Antibody recognition of a DUF1617 family protein

A methionine on one helix of the target, a DUF1617 family protein from Paenibacillus, offered a flexible, nonpolar side chain to the third heavy-chain loop of an antibody Fv. The light chain met a polar target loop nearby.

Target sequence: MKIYNHQLEKLIVFLHSLELERKDSRMRTRFKNLLIDKLQTVMDETVEINKQYIAHDENNQPIKENGDYLIKDNVKRVADINELMNEAYEVPQDINNREMLLSIKDSVLNHSPATFKGDEADTYDMVCELVEQIEYE

Starting Fv: VH: QVQLVQSGAEVKKPGSSVKVSCKASGYFLMGSFMHWVRQAPGQGLEWIGVIDPHDGETAYNQKFKGRATITADKSTSTAYMELSSLRSEDTAVYYCARGSWPDIDLNKLMDVWGQGTLVTVSS VL: QIQLTQSPSSLSASVGDRVTITCSASSSINDVYWYQQKPGKAPKAWIYKTSNLYSGVPSRFSGSGSGTDYTLTISSLQPEDFATYYCQQYYDDYWTFGGGTKVEIK

Predicted structure:
């Protein structure tokens, strides 16, 4: 199951919003926690990328302009962030994840709210496309 | 959606203290700043301070330094603001607000706000 | 510390009007951030880094400015735009809000 880094937050928020029965709720929480751990890593990498673009003086001290860090080459900084956000997180469809991923697919497709509007509808479409990757025989 | 859920309204006497809690409903990203902002009745927004939950570093509006204490508990995804030596002018709605993603373009923005906690200080 | 002065403090306008709100800083800053607040509700993020619309904000809104002088503009006022707008800035780990501009129906 391939999840792009820019999809992680919306997926986590959606999964959290689902009203699920005991076992399905535990599976949703297990998956949500895996996604949160990955999202934290992506956030840490974002911070490190941004640090690389802070301008420094000859004493290796950060340069500030108007009370904020001076950023060198903002176009390249944004490109590096976009590259990170377009990288994929692979959740293996193996025997260990089978019960969790099948519960997630069923919960998203069959136990979600009946109607969505605006941004919630777009989020649901994205989440459906993600869980349709889950294929066990 | 991510929601910030604050503790309930409080009525306090002058000279006492109040501690307001703010819990992330869903998840709390510890890479994001947590701000406290207040609004007195009919007045504007006033920044109280901020905590970086990663390292516990805080910054305060000088007006509140020595009276306000902002803390965070990573294990419960909860931030707290305590205000001591209360006066009638401290009567306000107190908001918590999440700082945006650690992206430089967004990290000065307060994008998710709690519902607010009314604190009334009267004798 | 930086003070932000918003002008006007309030205004009355009709649907379809072009509305301009100003935010002036006591000394040079890099950017302002704008919030919309309706009565009894928490503020909502509206514009970040001077000119970028937050997610879901209609394209009739725009922001501009540099140095000490910044603006929020609504090209054609709609009924849902009647609210109070706040600017905010950051300087050396210090966040400051403007006093707000209330936009009312005429």
């Amino acid at each position: 199951m391939k999840i792009y880094n820019h999809q992680l937050e919306k997926l986590i928020v959606f999964l959290h919003s689902l009203e699920l029965e005991r076992k399905d709720s535990r599976m949703r929480t297990r998956f949500k926690n895996l996604l949160i751990d990955k999202l934290q890593t992506v956030m840490d990498e974002t911070v490190e990328i941004n640090k690389q673009y802070i301008a420094h003086d000859e004493n290796n001290q950060p340069i500030k302009e108007n009370g904020d860090y001076l950023i060198k080459d903002n176009v390249k900084r944004v490109a590096d962030i976009n590259e990170l956000m377009n990288e994929a997180y692979e959740v293996p469809q193996d025997i260990n994840n089978r019960e969790m991923l099948l519960s997630i697919k069923d919960s998203v497709l069959n136990h979600s709210p009946a109607t969505f509007k605006g941004d919630e509808a777009d989020t649901y479409d994205m989440v459906c496309e993600l869980v349709e990757q889950i294929e066990y025989e | 959606q991510v929601q910030l859920v604050q503790s309930g309204a409080e009525v306090k006497k002058p000279g006492s203290s109040v501690k307001v809690s703010c819990k992330a409903s869903g998840y709390f990203l510890m890479g994001s700043f947590m701000h406290w902002v207040r609004q007195a009745p009919g007045q504007g927004l006033e920044w109280i301070g901020v905590i970086d939950p990663h390292d516990g570093e805080t910054a305060y509006n000088q007006k509140f330094k020595g009276r306000a204490t902002i803390t965070a508990d990573k294990s419960t995804s909860t931030a707290y603001m305590e205000l001591s030596s209360l006066r009638s002018e401290d009567t306000a709605v107190y908001y918590c607000a999440r700082g945006s993603w650690p992206d430089i373009d967004l990290n000065k923005l307060m994008d998710v706000w709690g519902q607010g906690t009314l604190v009334t200080v009267s004798s | 510390q930086i003070q932000l002065t918003q002008s006007p403090s309030s205004l009355s306008a009709s649907v379809g009007d072009r509305v301009t709100i100003t935010c002036s800083a006591s000394s040079s800053i890099n950017d302002v951030y704008w919030y919309q607040q309706k009565p009894g509700k928490a503020p909502k993020a509206w514009i970040y880094k001077t000119s970028n619309l937050y997610s879901g904000v209609p394209s009739r809104f725009s922001g501009s400015g540099s140095g000490t002088d910044y603006t929020l503009t609504i090209s054609s006022l709609q009924p849902e735009d009647f609210a109070t707008y706040y600017c905010q800035q950051y300087y050396d780990d210090y966040w400051t809000f403007g006093g707000g501009t209330k936009v009312e129906i005429k």

All structures and outcomes described here came from model predictions, not experiments. Each trial was made from, and compared with, the best design so far, called the reference. Antibody residues are marked heavy or light and numbered sequentially along each chain; unmarked residues, such as that methionine, Met43, belong to the target.

1. Light Ile29 to Thr was paired with light Asn30 to Gln. The isoleucine had grazed target Asn66, while the asparagine hydrogen-bonded to Asn66 and the Glu65 backbone. The variant scored far below the reference. It could not be placed reliably on the target; the longer amide may have misaligned the hydrogen bonds.

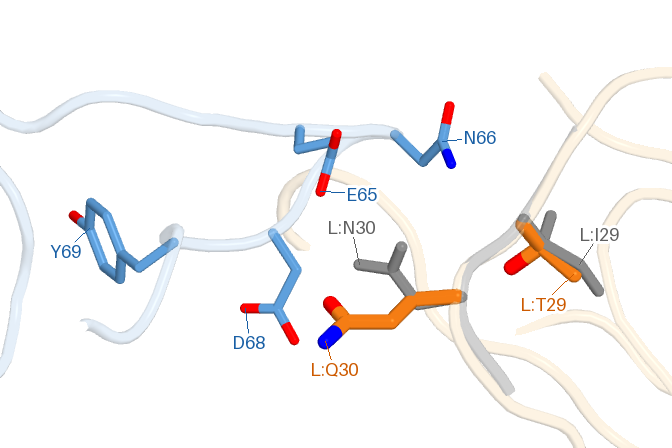
Light Ile29 to Thr and Asn30 to Gln, laid onto the earlier pose, with old side chains gray, new ones orange, and target Glu65, Asn66, Asp68 and Tyr69 blue. Only one of the repeated predictions is pictured each time, with dashes for its possible hydrogen bonds; a bond that most other predictions lack is treated as absent in the text.

2. Heavy Arg98 to Asn and light Tyr91 to Leu replaced, respectively, a salt-bridge partner of Glu9 and a ring lying against Asn66 and Gly67. Predicted binding was far weaker. No dependable pose emerged, and losing the charge, the ring or both could have been responsible.

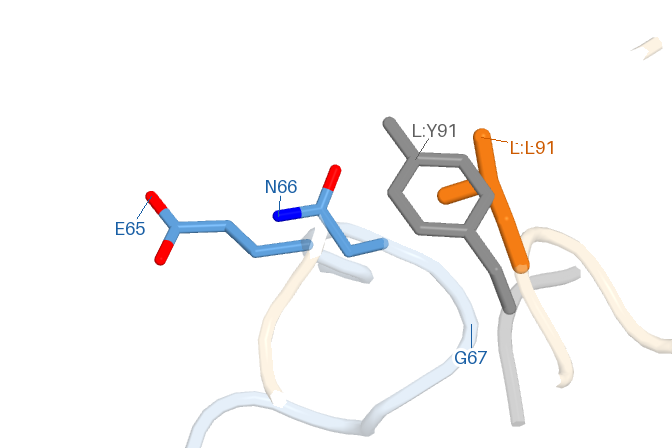
Light Tyr91 to Leu beside target Glu65, Asn66 and Gly67.

3. Heavy Gly31 to Tyr accompanied light Asp92 to Leu. The glycine had brushed Met43; the aspartate formed a salt bridge with Lys64 and held Gly67 through packing and a backbone hydrogen bond. The pair underperformed in silico. The tyrosine settled against Gln40 and Met43, but the leucine only skimmed Asn66 and Gly67, suggesting that lost polar contacts outweighed added packing.

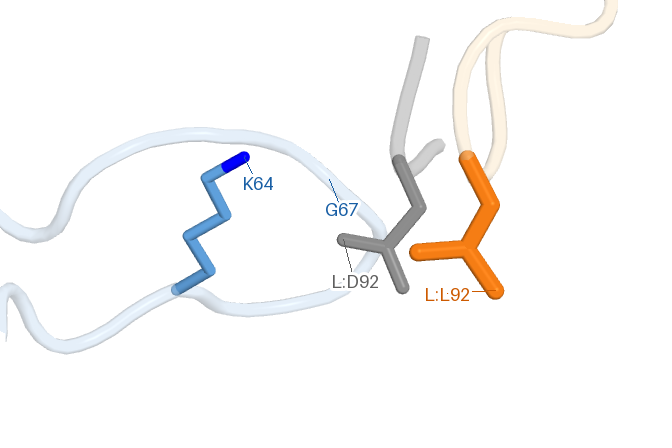
Light Asp92 to Leu with target Lys64 and Gly67.

4. Light Ser28 to Thr altered a hydrogen-bond partner of Asn66. The variant scored level with the reference and was not kept. Threonine rested against Asn66 instead, apparently an even exchange.

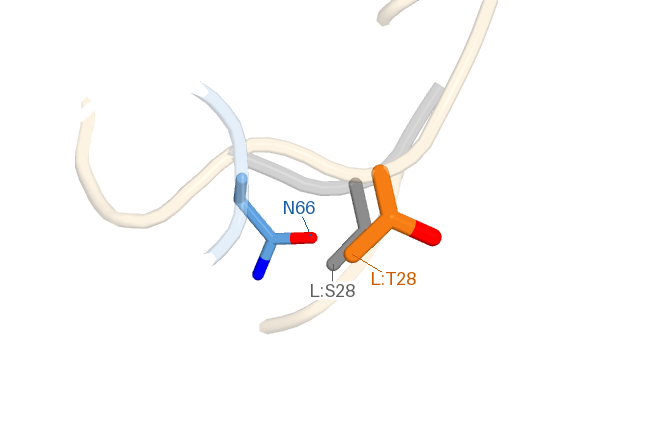
Light Ser28 to Thr beside target Asn66.

5. Light Asp92 to Ile changed only the residue engaging Lys64 and Gly67. Predicted binding was weaker. Isoleucine preserved the Gly67 backbone bond and packing, so the missing salt bridge was the likely cost, despite some new packing elsewhere.

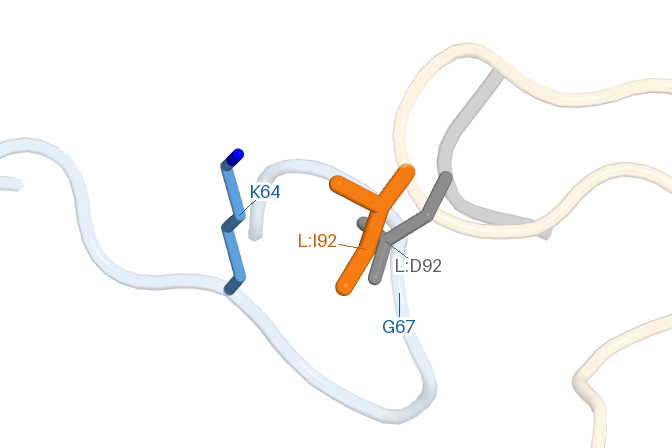
Light Asp92 to Ile with target Lys64 and Gly67.

6. Heavy Pro102 to Phe replaced a residue that lay against Met43 and hydrogen-bonded through its backbone to Asn50. This variant scored far above the reference and took its place. The ring packed against Leu39, Met43 and Met85, probably covering this hydrophobic patch more fully. Heavy Pro53 and heavy His54 also reached Met43, and the histidine gained a backbone hydrogen bond with Gln40.

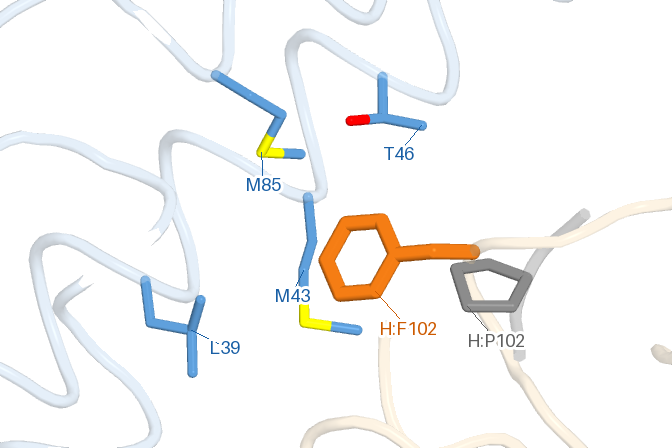
Heavy Pro102 to Phe among target Leu39, Met43, Thr46 and Met85, with the old binder laid onto the new pose.

7. Heavy Gly26 to Leu came with light Ser28 to Val. The glycine had just reached Val13, and the serine hydrogen-bonded to Asn66. The combination scored below the reference. Leucine met Val13 and His16, while valine found no lasting partner. The pose shifted, parting heavy Phe28 from Ile12 and Ile36 and heavy Met30 from Leu39. Either mutation could have contributed.

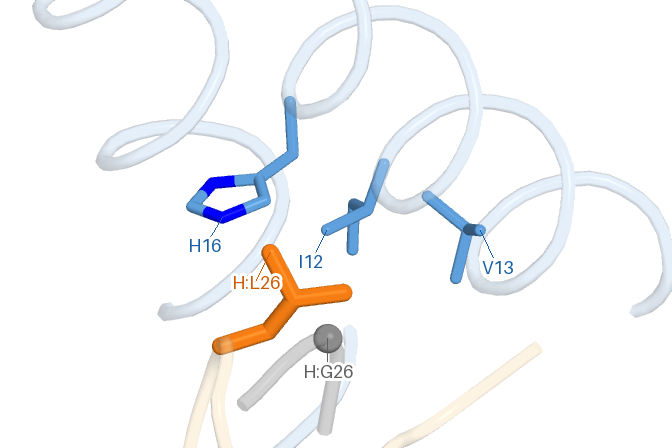
Heavy Gly26 to Leu near target Ile12, Val13 and His16, overlaid in the new pose.

8. Heavy Phe28 to Pro removed a ring resting on Ile12 and Ile36. The mutant underperformed in silico. Proline retained only Ile36, and in the shifted pose heavy Met30 left Leu39 and Met43. Its short reach and constrained backbone probably suited this helical surface poorly.

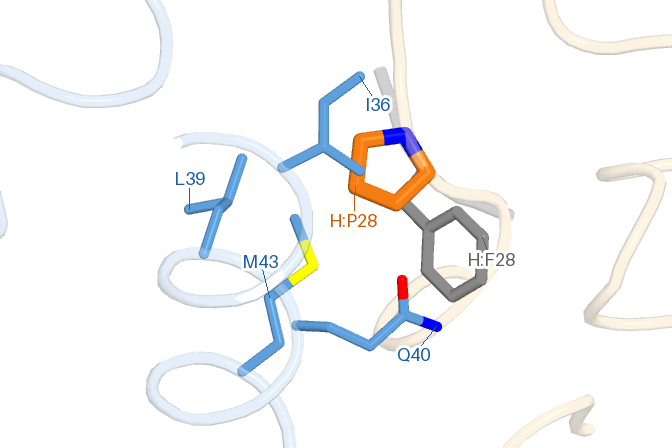
Heavy Phe28 to Pro near target Ile36, Leu39, Gln40 and Met43, overlaid in the new pose.

9. Heavy Phe102 to Met exchanged the side chain contacting Leu39, Met43 and Met85. Predicted binding weakened. The pose moved, and methionine made only glancing contact with Thr46 and Met85. Hydrophobicity alone seemed insufficient without a broad, rigid ring.

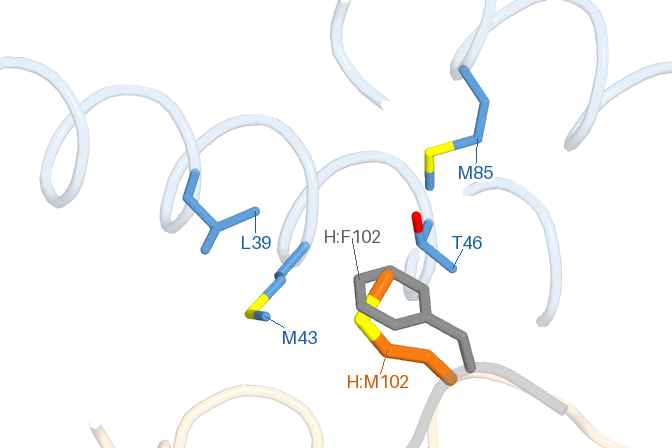
Heavy Phe102 to Met among target Leu39, Met43, Thr46 and Met85.

10. Light Tyr91 to Asp replaced the ring covering Asn66 and Gly67. The result scored far below the reference. Aspartate hydrogen-bonded to the Gly67 backbone, but the ring's packing disappeared, as did contacts from heavy Pro53 and heavy His54. A small polar group apparently could not substitute for the aromatic face.

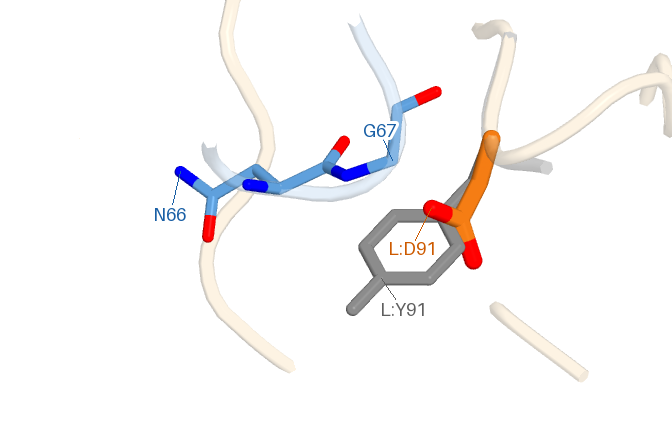
Light Tyr91 to Asp beside target Asn66 and Gly67, overlaid in the new pose.

11. Heavy Gly26 to Lys put a charge where glycine had grazed Val13. In silico, it underperformed by a wide margin. Lysine made no stable contact, and the shifted antibody lost packing by heavy Phe28 and heavy Met30. Similar losses in trial 7 suggested that the loop's placement depended on glycine's small size or backbone freedom.

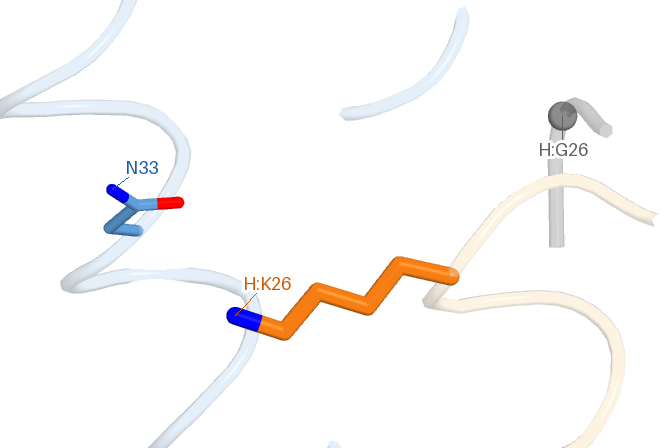
Heavy Gly26 to Lys near target Asn33, overlaid in the new pose.

12. Heavy Phe28 to Leu was combined with heavy Gly31 to Thr. The ring had contacted Ile12 and Ile36, while the glycine by then brushed Glu9. Predicted binding was stronger, and both mutations were carried forward. Leucine lay against Glu9, Ile12 and Val13 and made a backbone hydrogen bond to Glu9; threonine also touched and hydrogen-bonded to Glu9. Engaging this glutamate plausibly outweighed contacts lost at Met43 and Gln40, though neither mutation was tested alone.

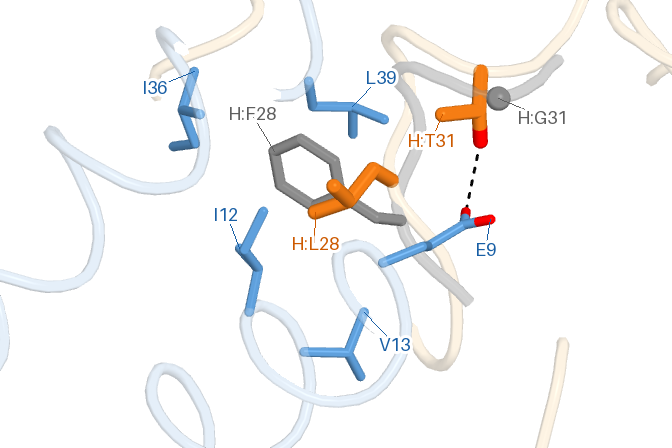
Heavy Phe28 to Leu and Gly31 to Thr with target Glu9, Ile12, Val13, Ile36 and Leu39.

13. Heavy Tyr27 to Phe took the hydroxyl from a ring lightly touching Glu9 and Val13. Predicted binding was essentially unchanged, and tyrosine stayed. Phenylalanine made the same faint contacts, so the hydroxyl seemed to add little.

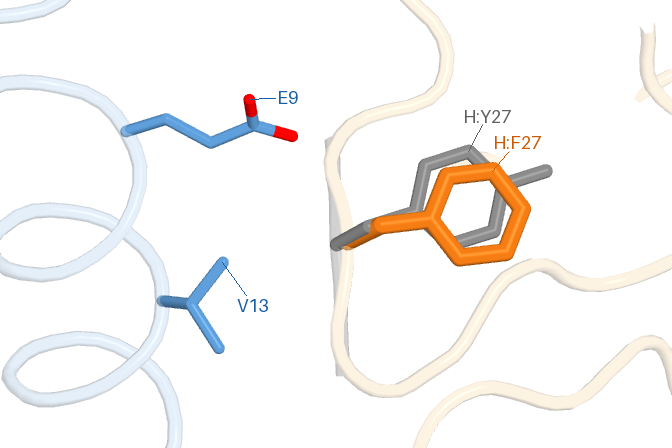
Heavy Tyr27 to Phe near target Glu9 and Val13.

14. Light Ile29 to Thr, this time alone, changed a marginal neighbour of Asn66. It scored about the same as the reference, which stood. Threonine remained marginal too. This pointed to light Asn30 to Gln as the likelier cause in trial 1, although the reference had since changed.

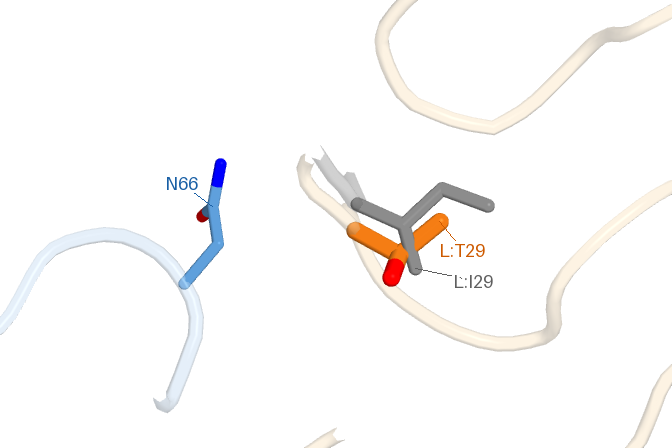
Light Ile29 to Thr beside target Asn66.

15. Heavy Trp101 to Arg was joined by light Tyr91 to Thr. Tryptophan had spanned Met43, Thr46 and Val47, and tyrosine covered Asn66 and Gly67. Together they underperformed in silico. Arginine kept only Met43, threonine scarcely reached the target loop, and heavy Phe102 lost Met85. Reduced aromatic packing at either position could explain the decline.

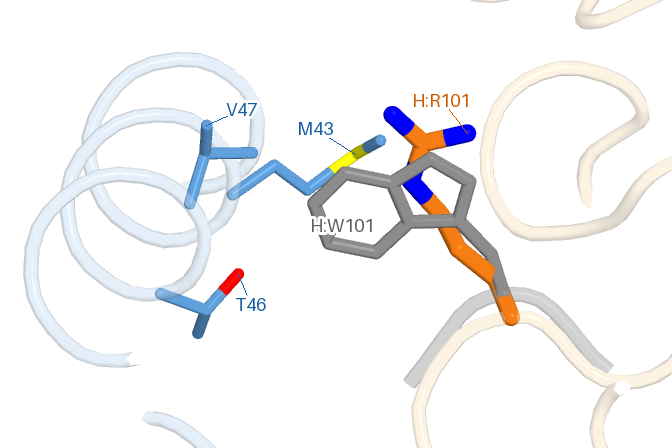
Heavy Trp101 to Arg with target Met43, Thr46 and Val47.

16. Heavy Lys108 to Arg swapped the salt-bridge partner of Asp68. The variant roughly matched the reference in silico, and lysine was retained. Arginine formed the same bridge, suggesting that charge mattered more than shape.

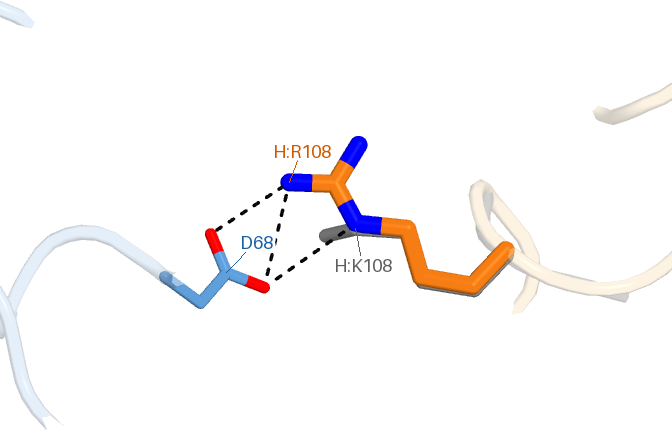
Heavy Lys108 to Arg beside target Asp68.

17. Heavy Pro53 to Gly altered a residue that no longer touched the target consistently. It outperformed the reference in silico and was adopted. Glycine made no lasting contact either, so direct contacts did not explain the gain. However, heavy Met30 regained Met43 and heavy Thr31 reached Leu39 and Met43, perhaps because a more flexible loop let its neighbour settle.

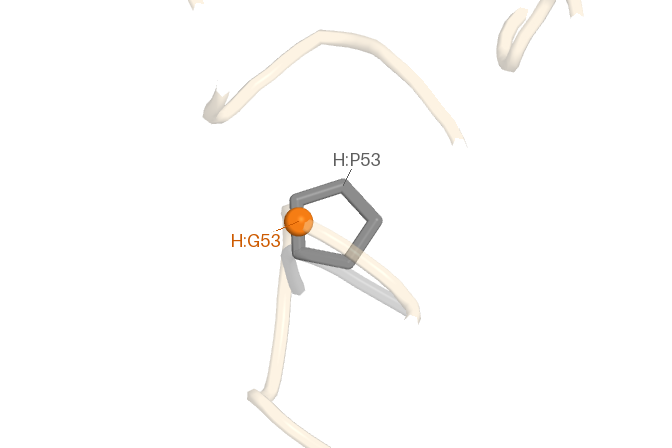
Heavy Pro53 to Gly, with no target residue close enough to draw.

The best design overall carried four heavy-chain mutations: Phe28 to Leu, Gly31 to Thr, Pro53 to Gly and Pro102 to Phe. It scored far above the start, with a confidently predicted interface.

Final Fv: VH: QVQLVQSGAEVKKPGSSVKVSCKASGYLLMTSFMHWVRQAPGQGLEWIGVIDGHDGETAYNQKFKGRATITADKSTSTAYMELSSLRSEDTAVYYCARGSWFDIDLNKLMDVWGQGTLVTVSS VL: QIQLTQSPSSLSASVGDRVTITCSASSSINDVYWYQQKPGKAPKAWIYKTSNLYSGVPSRFSGSGSGTDYTLTISSLQPEDFATYYCQQYYDDYWTFGGGTKVEIK

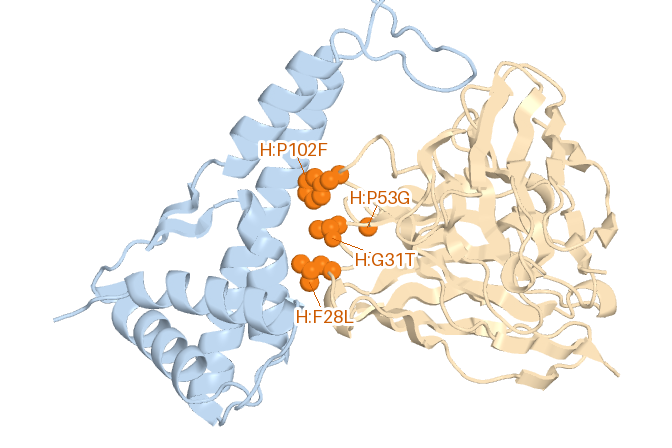
The final complex, with the target pale blue, the antibody pale orange and the changed side chains as orange spheres.

On the target's helices, the predictions favored broad hydrophobic cover around Met43, with aromatic rings at heavy Trp101 and heavy Phe102 and support from heavy Met30. Polar contacts bordered this patch: heavy Leu28 and heavy Thr31 together combined packing with hydrogen bonds to Glu9, while heavy His54, next to a flexible heavy Gly53, bonded to Gln40 and Asp44.

At the target loop, they favored an amide at light Asn30, an aromatic face at light Tyr91 and complementary charges, with light Asp92 facing Lys64 and either lysine or arginine at heavy position 108 facing Asp68. The changes to avoid, by these predictions, were removing those aromatic rings, neutralizing light Asp92, placing proline at heavy position 28 and adding a long side chain at heavy Gly26.